Student: The target is a MoaD/ThiS family protein from Thermanaeromonas: MEITLKYYNLVSEVTGKTTERFPLPEGKEGLTLAELLELLIQRYGKEMGKLLFREPRKVNPSLLILANGQLLTRGEGNIEEMGQQFIGPGAEIALLSAIAGG

The starting nanobody, numbered sequentially, is: EVQLVESGGGLVQTGGSLRLSCTASGSVSGFLLFGWYRQVPGTQYELVAGILSGGNLVYEDSVKGRFTISRDNAKNTLYLQMNSLKPEDTGMYYCAGVPRSSNRQSWGQGTQVTVSS

The predicted pose of the binder on its target:
């Protein structure tokens, strides 16, 4: 079981990719947004961490995260609340920085 | 590939208004994001305003309350109404579209906005 990640703008520069098929953790039928963001930091390192978070536990306000076209990133970016959103198999997750290269 | 053509830029005094238009050569219904970027001198391109798939509107904090993004799907046209313009809004404005089915962004040629004091 897997999800599809799509990386836009500065996110694409950090990952070196535009699309990634991301297998779900073994034995799980999904993951939370917080778990996804942590796995991305583990894979891509501190540069990804700076992209995803402005400060500890606060998602960067310049980052737009959409699930199947629906915006997930709202309000103050508190990861305790935002990060509990569930991501199931077959989901398409778009990570779009409001900052583009040029 | 969808082509984007901007118009409506120009020179305006502080406090003035401009309306930018962006016409697409084809359907924009599949865009994840259809919006306006501007280039801040010495930096990267930054999203000014956008319409996301699903209908949410997003605005850069510095333009909230002054700029309004809208679209006319029958004409494949995106608009940016810019009111209460300030000199710091000066820059090159680009229409951009991001198809959901592709990670390739489409960009227009840009239209210059210059706000004099």
């Amino acid at each position: 079981m897997e999800i599809t990640l799509k990386y836009y703008n500065l996110v694409s520069e950090v990952t070196g990719k535009t699309t990634e098929r991301f297998p779900l953790p073994e034995g799980k039928e999904g993951l939370t947004l917080a778990e996804l963001l942590e796995l991305l930091i583990q894979r891509y390192g501190k540069e990804m961490g700076k992209l995803l978070f402005r400060e500890p536990r606060k998602v960067n306000p310049s980052l737009l995260i959409l699930a199947n076209g629906q915006l997930l990133t709202r309000g103050e970016g508190n990861i305790e609340e935002m990060g509990q959103q569930f991501i199931g198999p077959g989901a398409e997750i778009a990570l779009l920085s409001a900052i583009a290269g040029g | 590939e969808v082509q984007l053509v901007e118009s409506g830029g120009g020179l305006v005094q502080t406090g003035g208004s401009l309306r930018l238009s962006c016409t697409a050569s084809g359907s924009v219904s599949g865009f994840l994001l259809f919006g306006w970027y501007r280039q801040v001198p010495g930096t990267q391109y930054e999203l000014v305003a956008g319409i996301l798939s699903g209908g949410n509107l997003v605005y850069e904090d510095s333009v909230k309350g002054r700029f309004t993004i809208s679209r006319d799907n029958a004409k494949n046209t995106l608009y940016l109404q810019m009111n209460s313009l300030k000199p710091e809004d000066t820059g090159m404005y680009y229409c951009a579209g991001v198809p959901r089915s592709s990670n390739r962004q489409s960009w227009g040629q840009g239209t210059q906005v210059t706000v004099s004091s």

Tutor: All structures and binding effects discussed here are computed predictions, not measurements.

Student: What does the binder substitution N56W do in CDR2?

Tutor: Predicted affinity falls. N56 rests against target L71. Tryptophan keeps that contact and reaches target R74, but the binder's Y45 loses touch with target G101. The bulky ring may disturb the overall fit, so the starting sequence remains the working design.

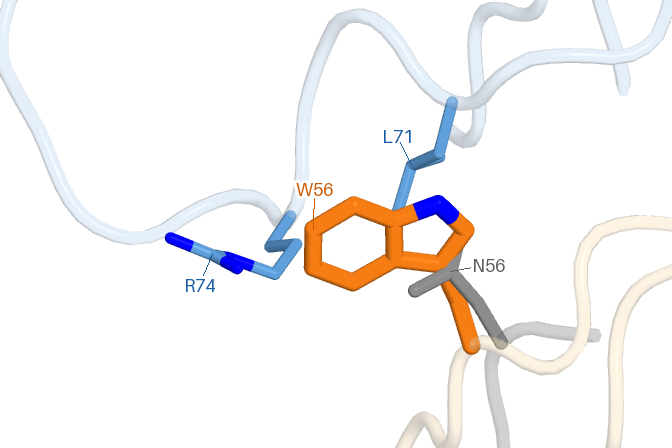
N56W beside target L71 and R74, with the old side chain gray, the new one orange and target residues blue. Here and below, any dashes link polar atoms that lie close in one sampled model; the text counts only contacts that most of the models share.

Student: How about L33R, S53N and N103E, one in each CDR?

Tutor: Predicted affinity is much lower, and no reliable binding pose emerges. Originally, L33 meets target L96, S53 hydrogen-bonds to the target's G69 backbone, and N103 lies against target Y8 and T18. Putting a charge against leucine could be costly, but the three effects cannot be separated.

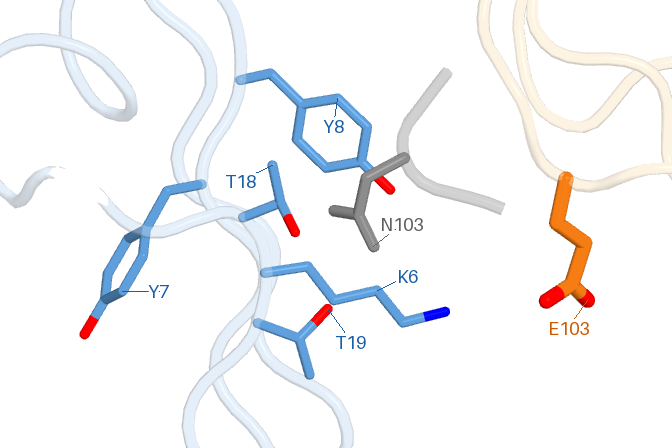
N103E laid onto the earlier pose, near target K6, Y7, Y8, T18 and T19.

Student: And L52F, S53K, R100P and Q105K?

Tutor: This candidate is predicted to bind far more weakly, with its placement uncertain. In the working design, L52 contacts target L66 and L71, and Q105 hydrogen-bonds to target N9. R100 forms a salt bridge with target E92 and a hydrogen bond from its backbone to target K6. Proline lacks both the charge and a backbone NH, which is one possible explanation among several.

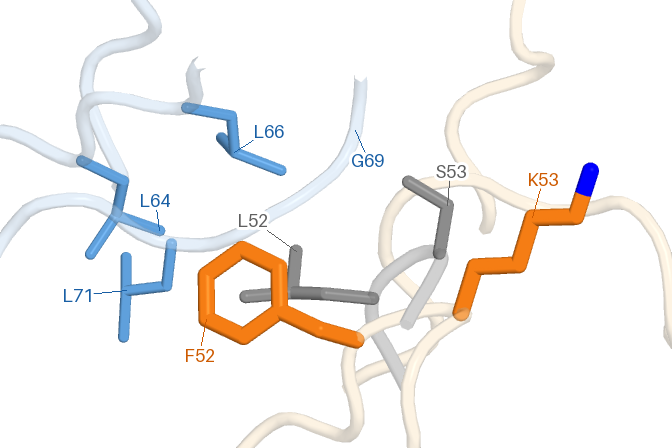
L52F and S53K with target L64, L66, G69 and L71.

Student: What happens with L32G alone, in CDR1?

Tutor: Predicted affinity falls sharply, and the model cannot settle on a pose. L32 leans on the ring of target Y8. Glycine removes that hydrophobic side chain and makes the loop more flexible, and either effect could matter.

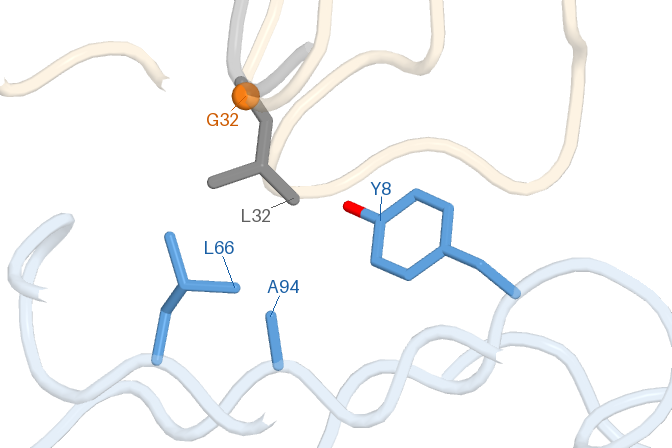
L32G laid onto the earlier pose, with target Y8, L66 and A94.

Student: What about its neighbor, with L33V?

Tutor: Predicted affinity is lower, and the pose is uncertain. Valine is still hydrophobic, but it is shorter and branches closer to the backbone. It may not reach target L96 as leucine does.

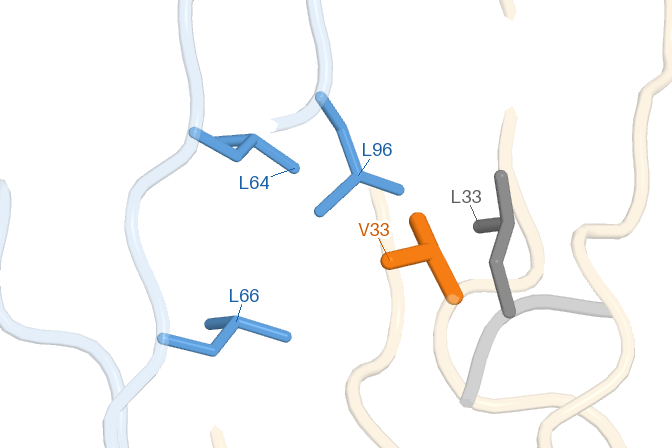
L33V with target L64, L66 and L96.

Student: Suppose we combine L52Y, S53L, G54K and V98F.

Tutor: Predicted affinity drops steeply, with no dependable pose. All four side chains grow. Binder G54 only grazes target G69 and Q70, while V98, in CDR3, sits against target Y8. Crowding is plausible, though it cannot be pinned on one position.

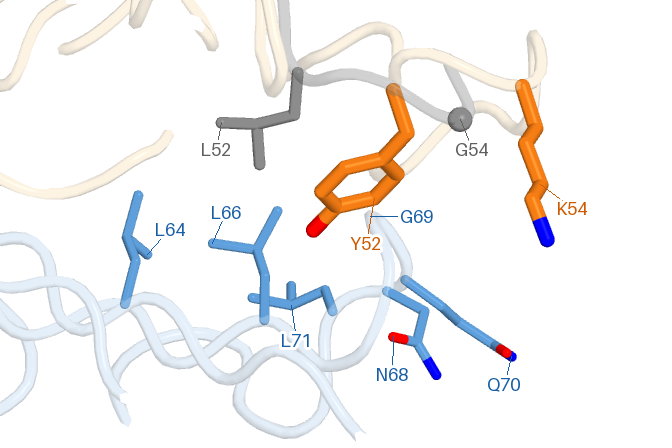
L52Y and G54K with target L64, L66, N68, G69, Q70 and L71.

Student: How do S53H, N56I and R100S fare?

Tutor: The candidate is predicted to bind much more weakly, and its position is unresolved. The substitutions replace the serine that bonds to target G69, the asparagine beside target L71 and the arginine paired with target E92. Which matters most is unclear.

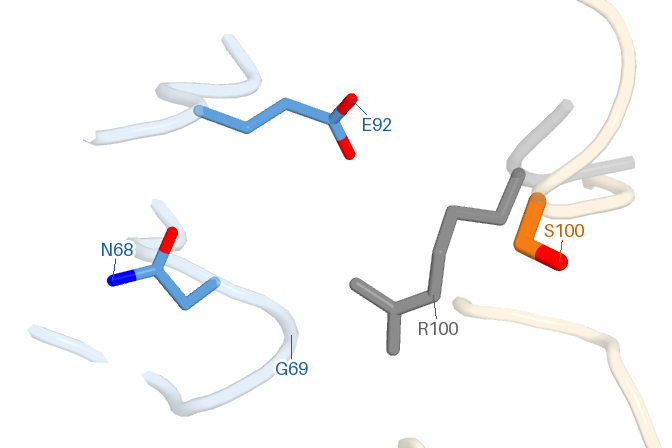
R100S with target N68, G69 and E92.

Student: What about L33E, S53E, G54M and Q105Y?

Tutor: Predicted affinity is far lower, without a trustworthy pose. Glutamate seems a poor partner for the hydrophobic target L96. However, the side chains that hydrogen-bond to target G69 and N9 change too, so no single cause stands out.

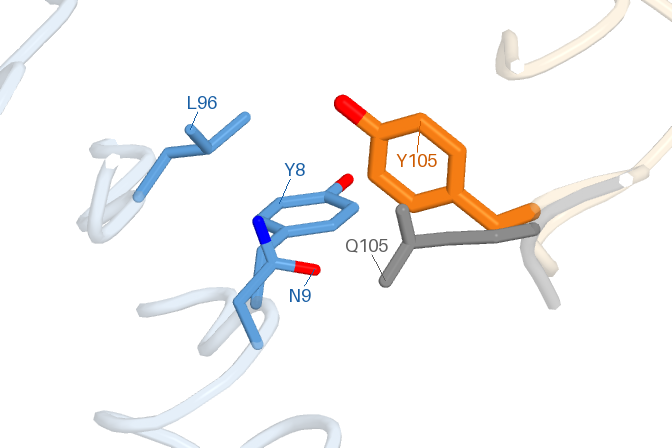
Q105Y laid onto the earlier pose, with target Y8, N9 and L96.

Student: And L32R, L33F, N56F and S102T?

Tutor: Predicted affinity falls a long way, and no convincing complex forms. The CDR1 leucines facing target Y8 and L96 give way to a charge and a rigid ring. I suspect them more than binder S102, which hardly reaches target Y8, but that is an inference.

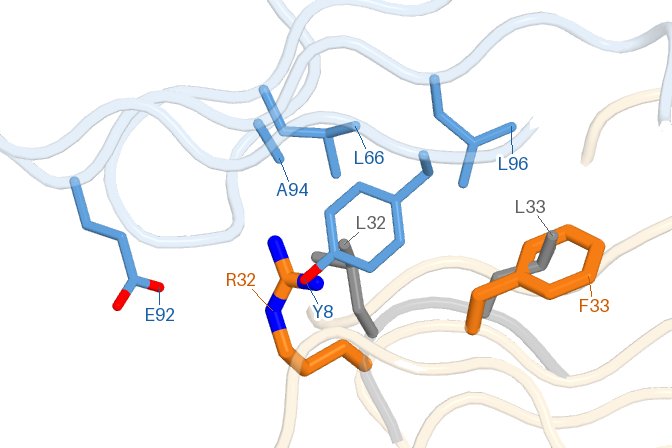
L32R and L33F laid onto the earlier pose, with target Y8, L66, E92, A94 and L96.

Student: What comes of L32T, L33E and R100K?

Tutor: This one is predicted to bind far more weakly, again with no settled pose. Lysine preserves the positive charge that pairs with target E92, but both leucines become polar. That would fit a need for hydrophobic cover over target Y8 and L96.

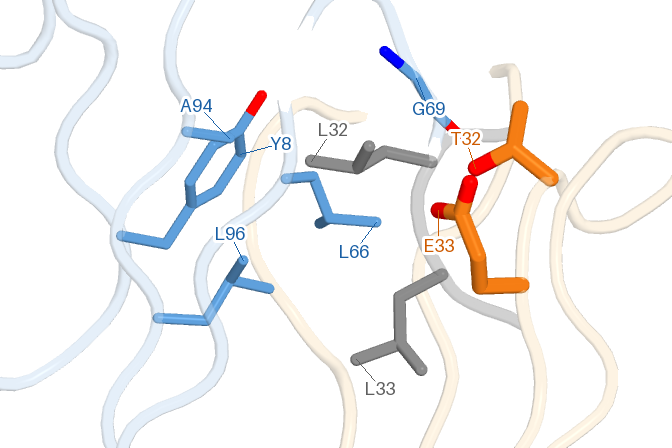
L33E and L32T with target Y8, L66, G69, A94 and L96.

Student: What does S53I do by itself?

Tutor: Predicted affinity rises, and this becomes the working design. Serine's hydrogen bond to the target's G69 backbone disappears, while isoleucine just brushes target L66 and G69. That bond is evidently dispensable in the model. A nonpolar group may suit the edge of this leucine patch, though such light contacts hardly explain the gain.

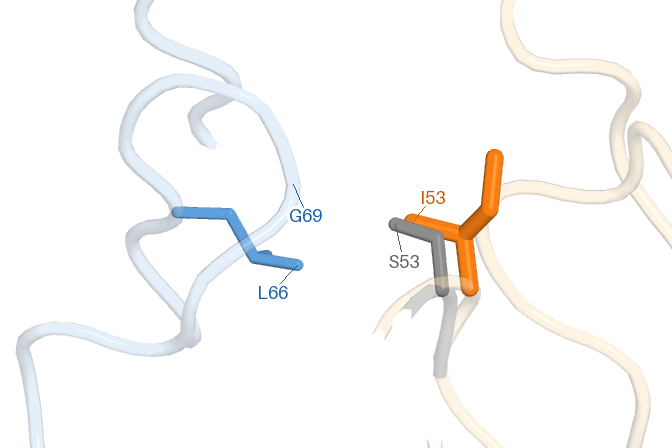
S53I with target L66 and G69.

Student: On that background, what about P99N, R100S and N103Y in CDR3?

Tutor: Predicted affinity is higher, so all three carry forward. In the preceding model, N103 rests only on target T18, whereas tyrosine spreads across target K6, Y7, Y8 and T18. S100 gives up the salt bridge to target E92 but keeps the backbone hydrogen bond that R100 now makes to target Y8. Position 99 only skims that tyrosine either way.

Elsewhere, binder N56 gains a hydrogen bond to the target's L71 backbone, and binder V58 regains contact with target L64. The broad aromatic contact is an appealing explanation, but this candidate does not isolate it.

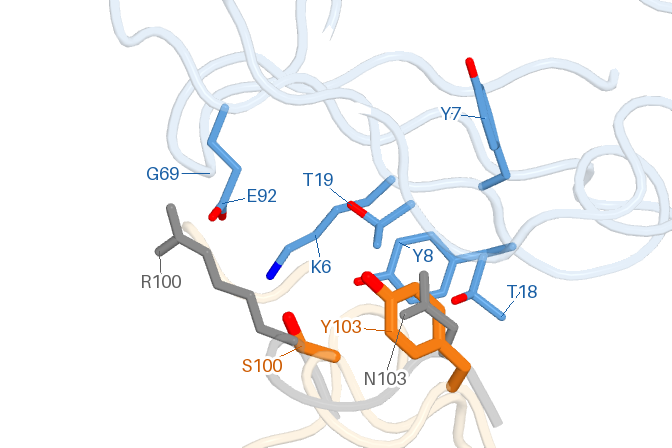
N103Y and R100S with target K6, Y7, Y8, T18, T19, G69 and E92.

Student: How about V28I, V98I, S101G and Q105S?

Tutor: The candidate is predicted to bind more tightly and becomes the working design. I98 lies against target Y8, as valine did. Binder positions 28 and 101 have no stable target contact before or after, and S105 loses the hydrogen bond to target N9. Framework E46 newly meets target I99. These contacts leave the gain largely unexplained, though a change in loop shape could contribute.

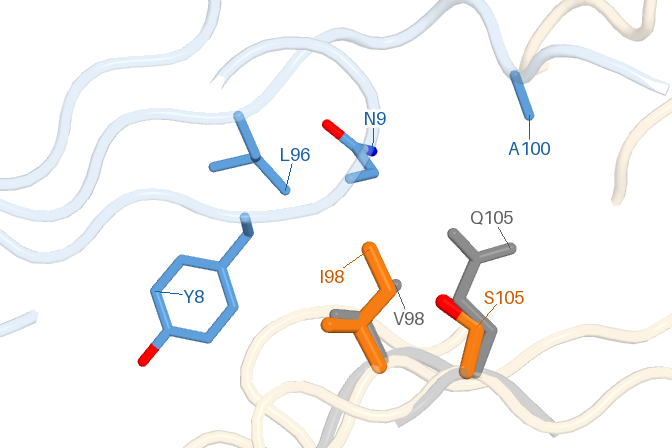
V98I and Q105S with target Y8, N9, L96 and A100.

Student: What follows from I53S, S100Y and Y103V?

Tutor: Predicted affinity is much lower. V103 retains target T18 but loses K6 and Y8. Y100 trades serine's hydrogen bonds with target Y8 for one to the target's G69 backbone, and S53 no longer brushes target L66.

The binder's G54 also loses its backbone bond to target G69, and E46 leaves target I99. New contacts, including binder Y37 with target N9, apparently do not compensate.

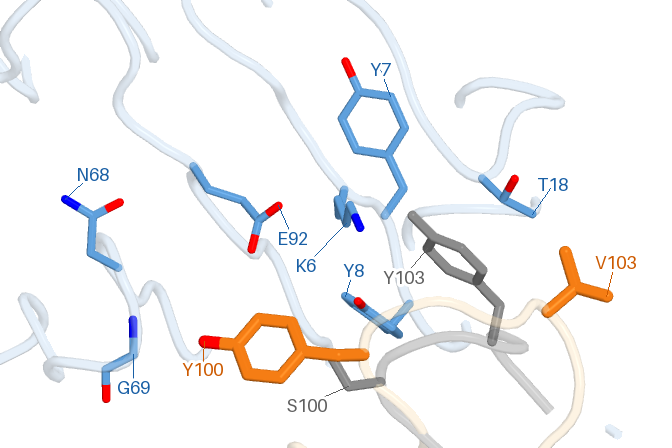
Y103V and S100Y with target K6, Y7, Y8, T18, N68, G69 and E92.

Student: And Y103N on its own?

Tutor: Predicted affinity falls sharply. Asparagine still touches target Y8 and T18, and adds a hydrogen bond to the target's Y7 backbone. But contact with target K6 goes, as does one bond between binder S100 and target Y8. This isolates position 103, suggesting that tyrosine's broad ring offers more here than an extra polar bond.

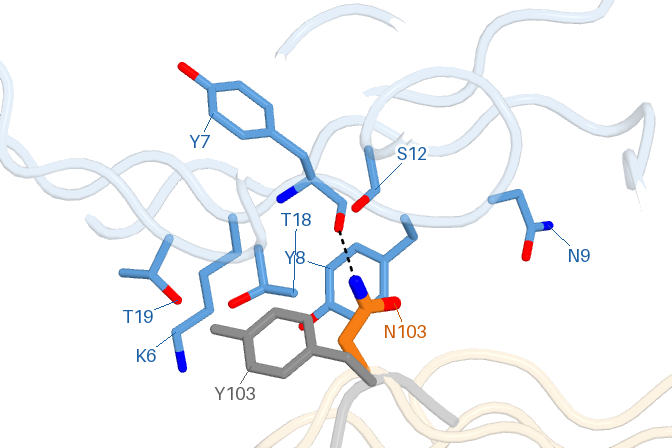
Y103N with target K6, Y7, Y8, N9, S12, T18 and T19.

Student: What does L52E do in CDR2?

Tutor: It is predicted to bind much more weakly. Leucine contacts both target L66 and L71, while glutamate keeps only L71, and the binder adopts a different pose. The likely reason is the cost of taking a charge out of water and placing it against hydrophobic side chains.

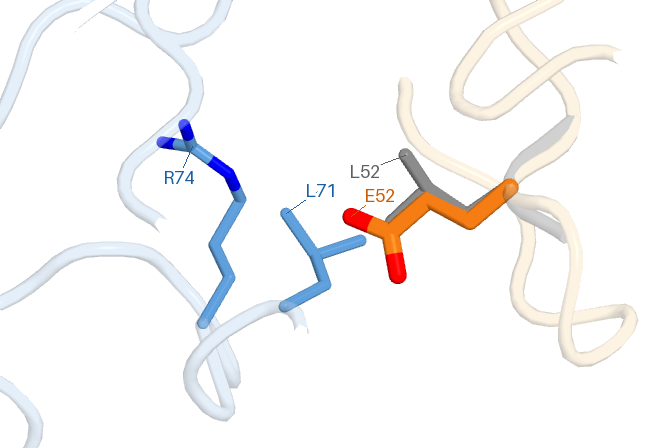
L52E with target L71 and R74, the old binder laid onto the new pose.

Student: What about L32F, N56D, S100T and Y103F?

Tutor: Predicted affinity drops greatly, and no pose is credible. In the working design, L32 fits against target Y8, A94 and L96, where phenylalanine may be too bulky. The other substitutions add a charge beside target L71, add a methyl near target Y8 and remove Y103's hydroxyl. Their separate effects are unknown.

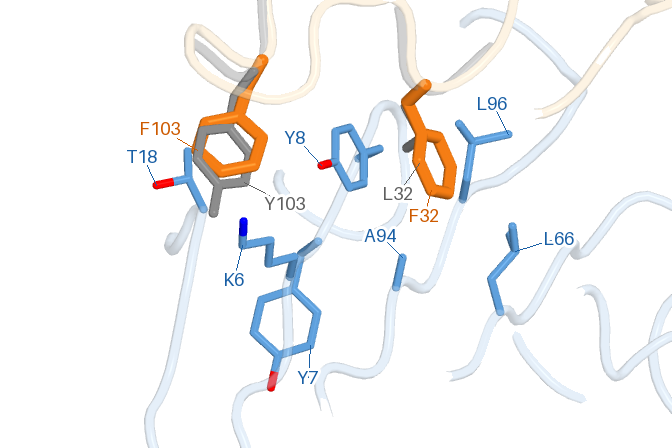
L32F and Y103F with target K6, Y7, Y8, T18, L66, A94 and L96.

Student: Which design comes out best overall?

Tutor: The one carrying V28I, S53I, V98I, P99N, R100S, S101G, N103Y and Q105S. Its predicted affinity is much higher than at the start, and its interface is modelled with confidence: EVQLVESGGGLVQTGGSLRLSCTASGSISGFLLFGWYRQVPGTQYELVAGILIGGNLVYEDSVKGRFTISRDNAKNTLYLQMNSLKPEDTGMYYCAGINSGSYRSSWGQGTQVTVSS

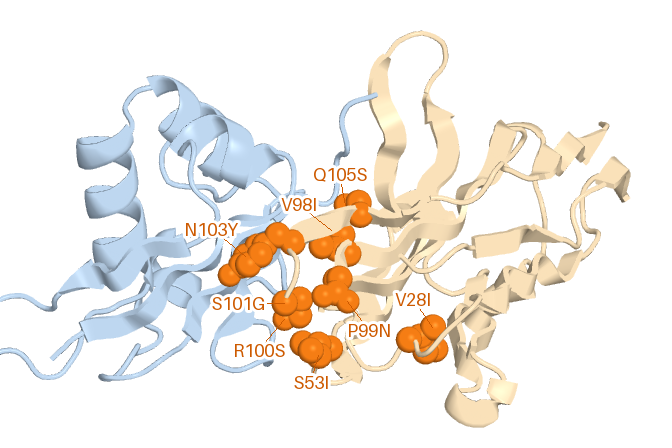
The whole final complex, with the target pale blue, the binder pale orange and side chains that differ from the start as orange spheres.

Student: So what does this target want from a binder?

Tutor: The predictions favor hydrophobic cover for its strand residues. That means leucines at binder positions 32 and 33 against target Y8, A94 and L96, and at 52 against target L66 and L71. Nearby, they prefer isoleucine to serine at 53 and asparagine to tryptophan at 56, with G54 bonding to the target's G69 backbone.

In CDR3, they favor tyrosine at 103, spanning target K6, Y8 and T18. I98 and a small, hydrogen-bonding S100 also meet target Y8, though neither is assessed alone. Framework residues 44 to 47 and W107, never varied, hold the target's tail, with backbone bonds from binder Y45 and L47 to target A100 and A98.

The predictions argue against shrinking the CDR1 leucines, putting charge on the hydrophobic patch, or giving up Y103's ring for a smaller side chain.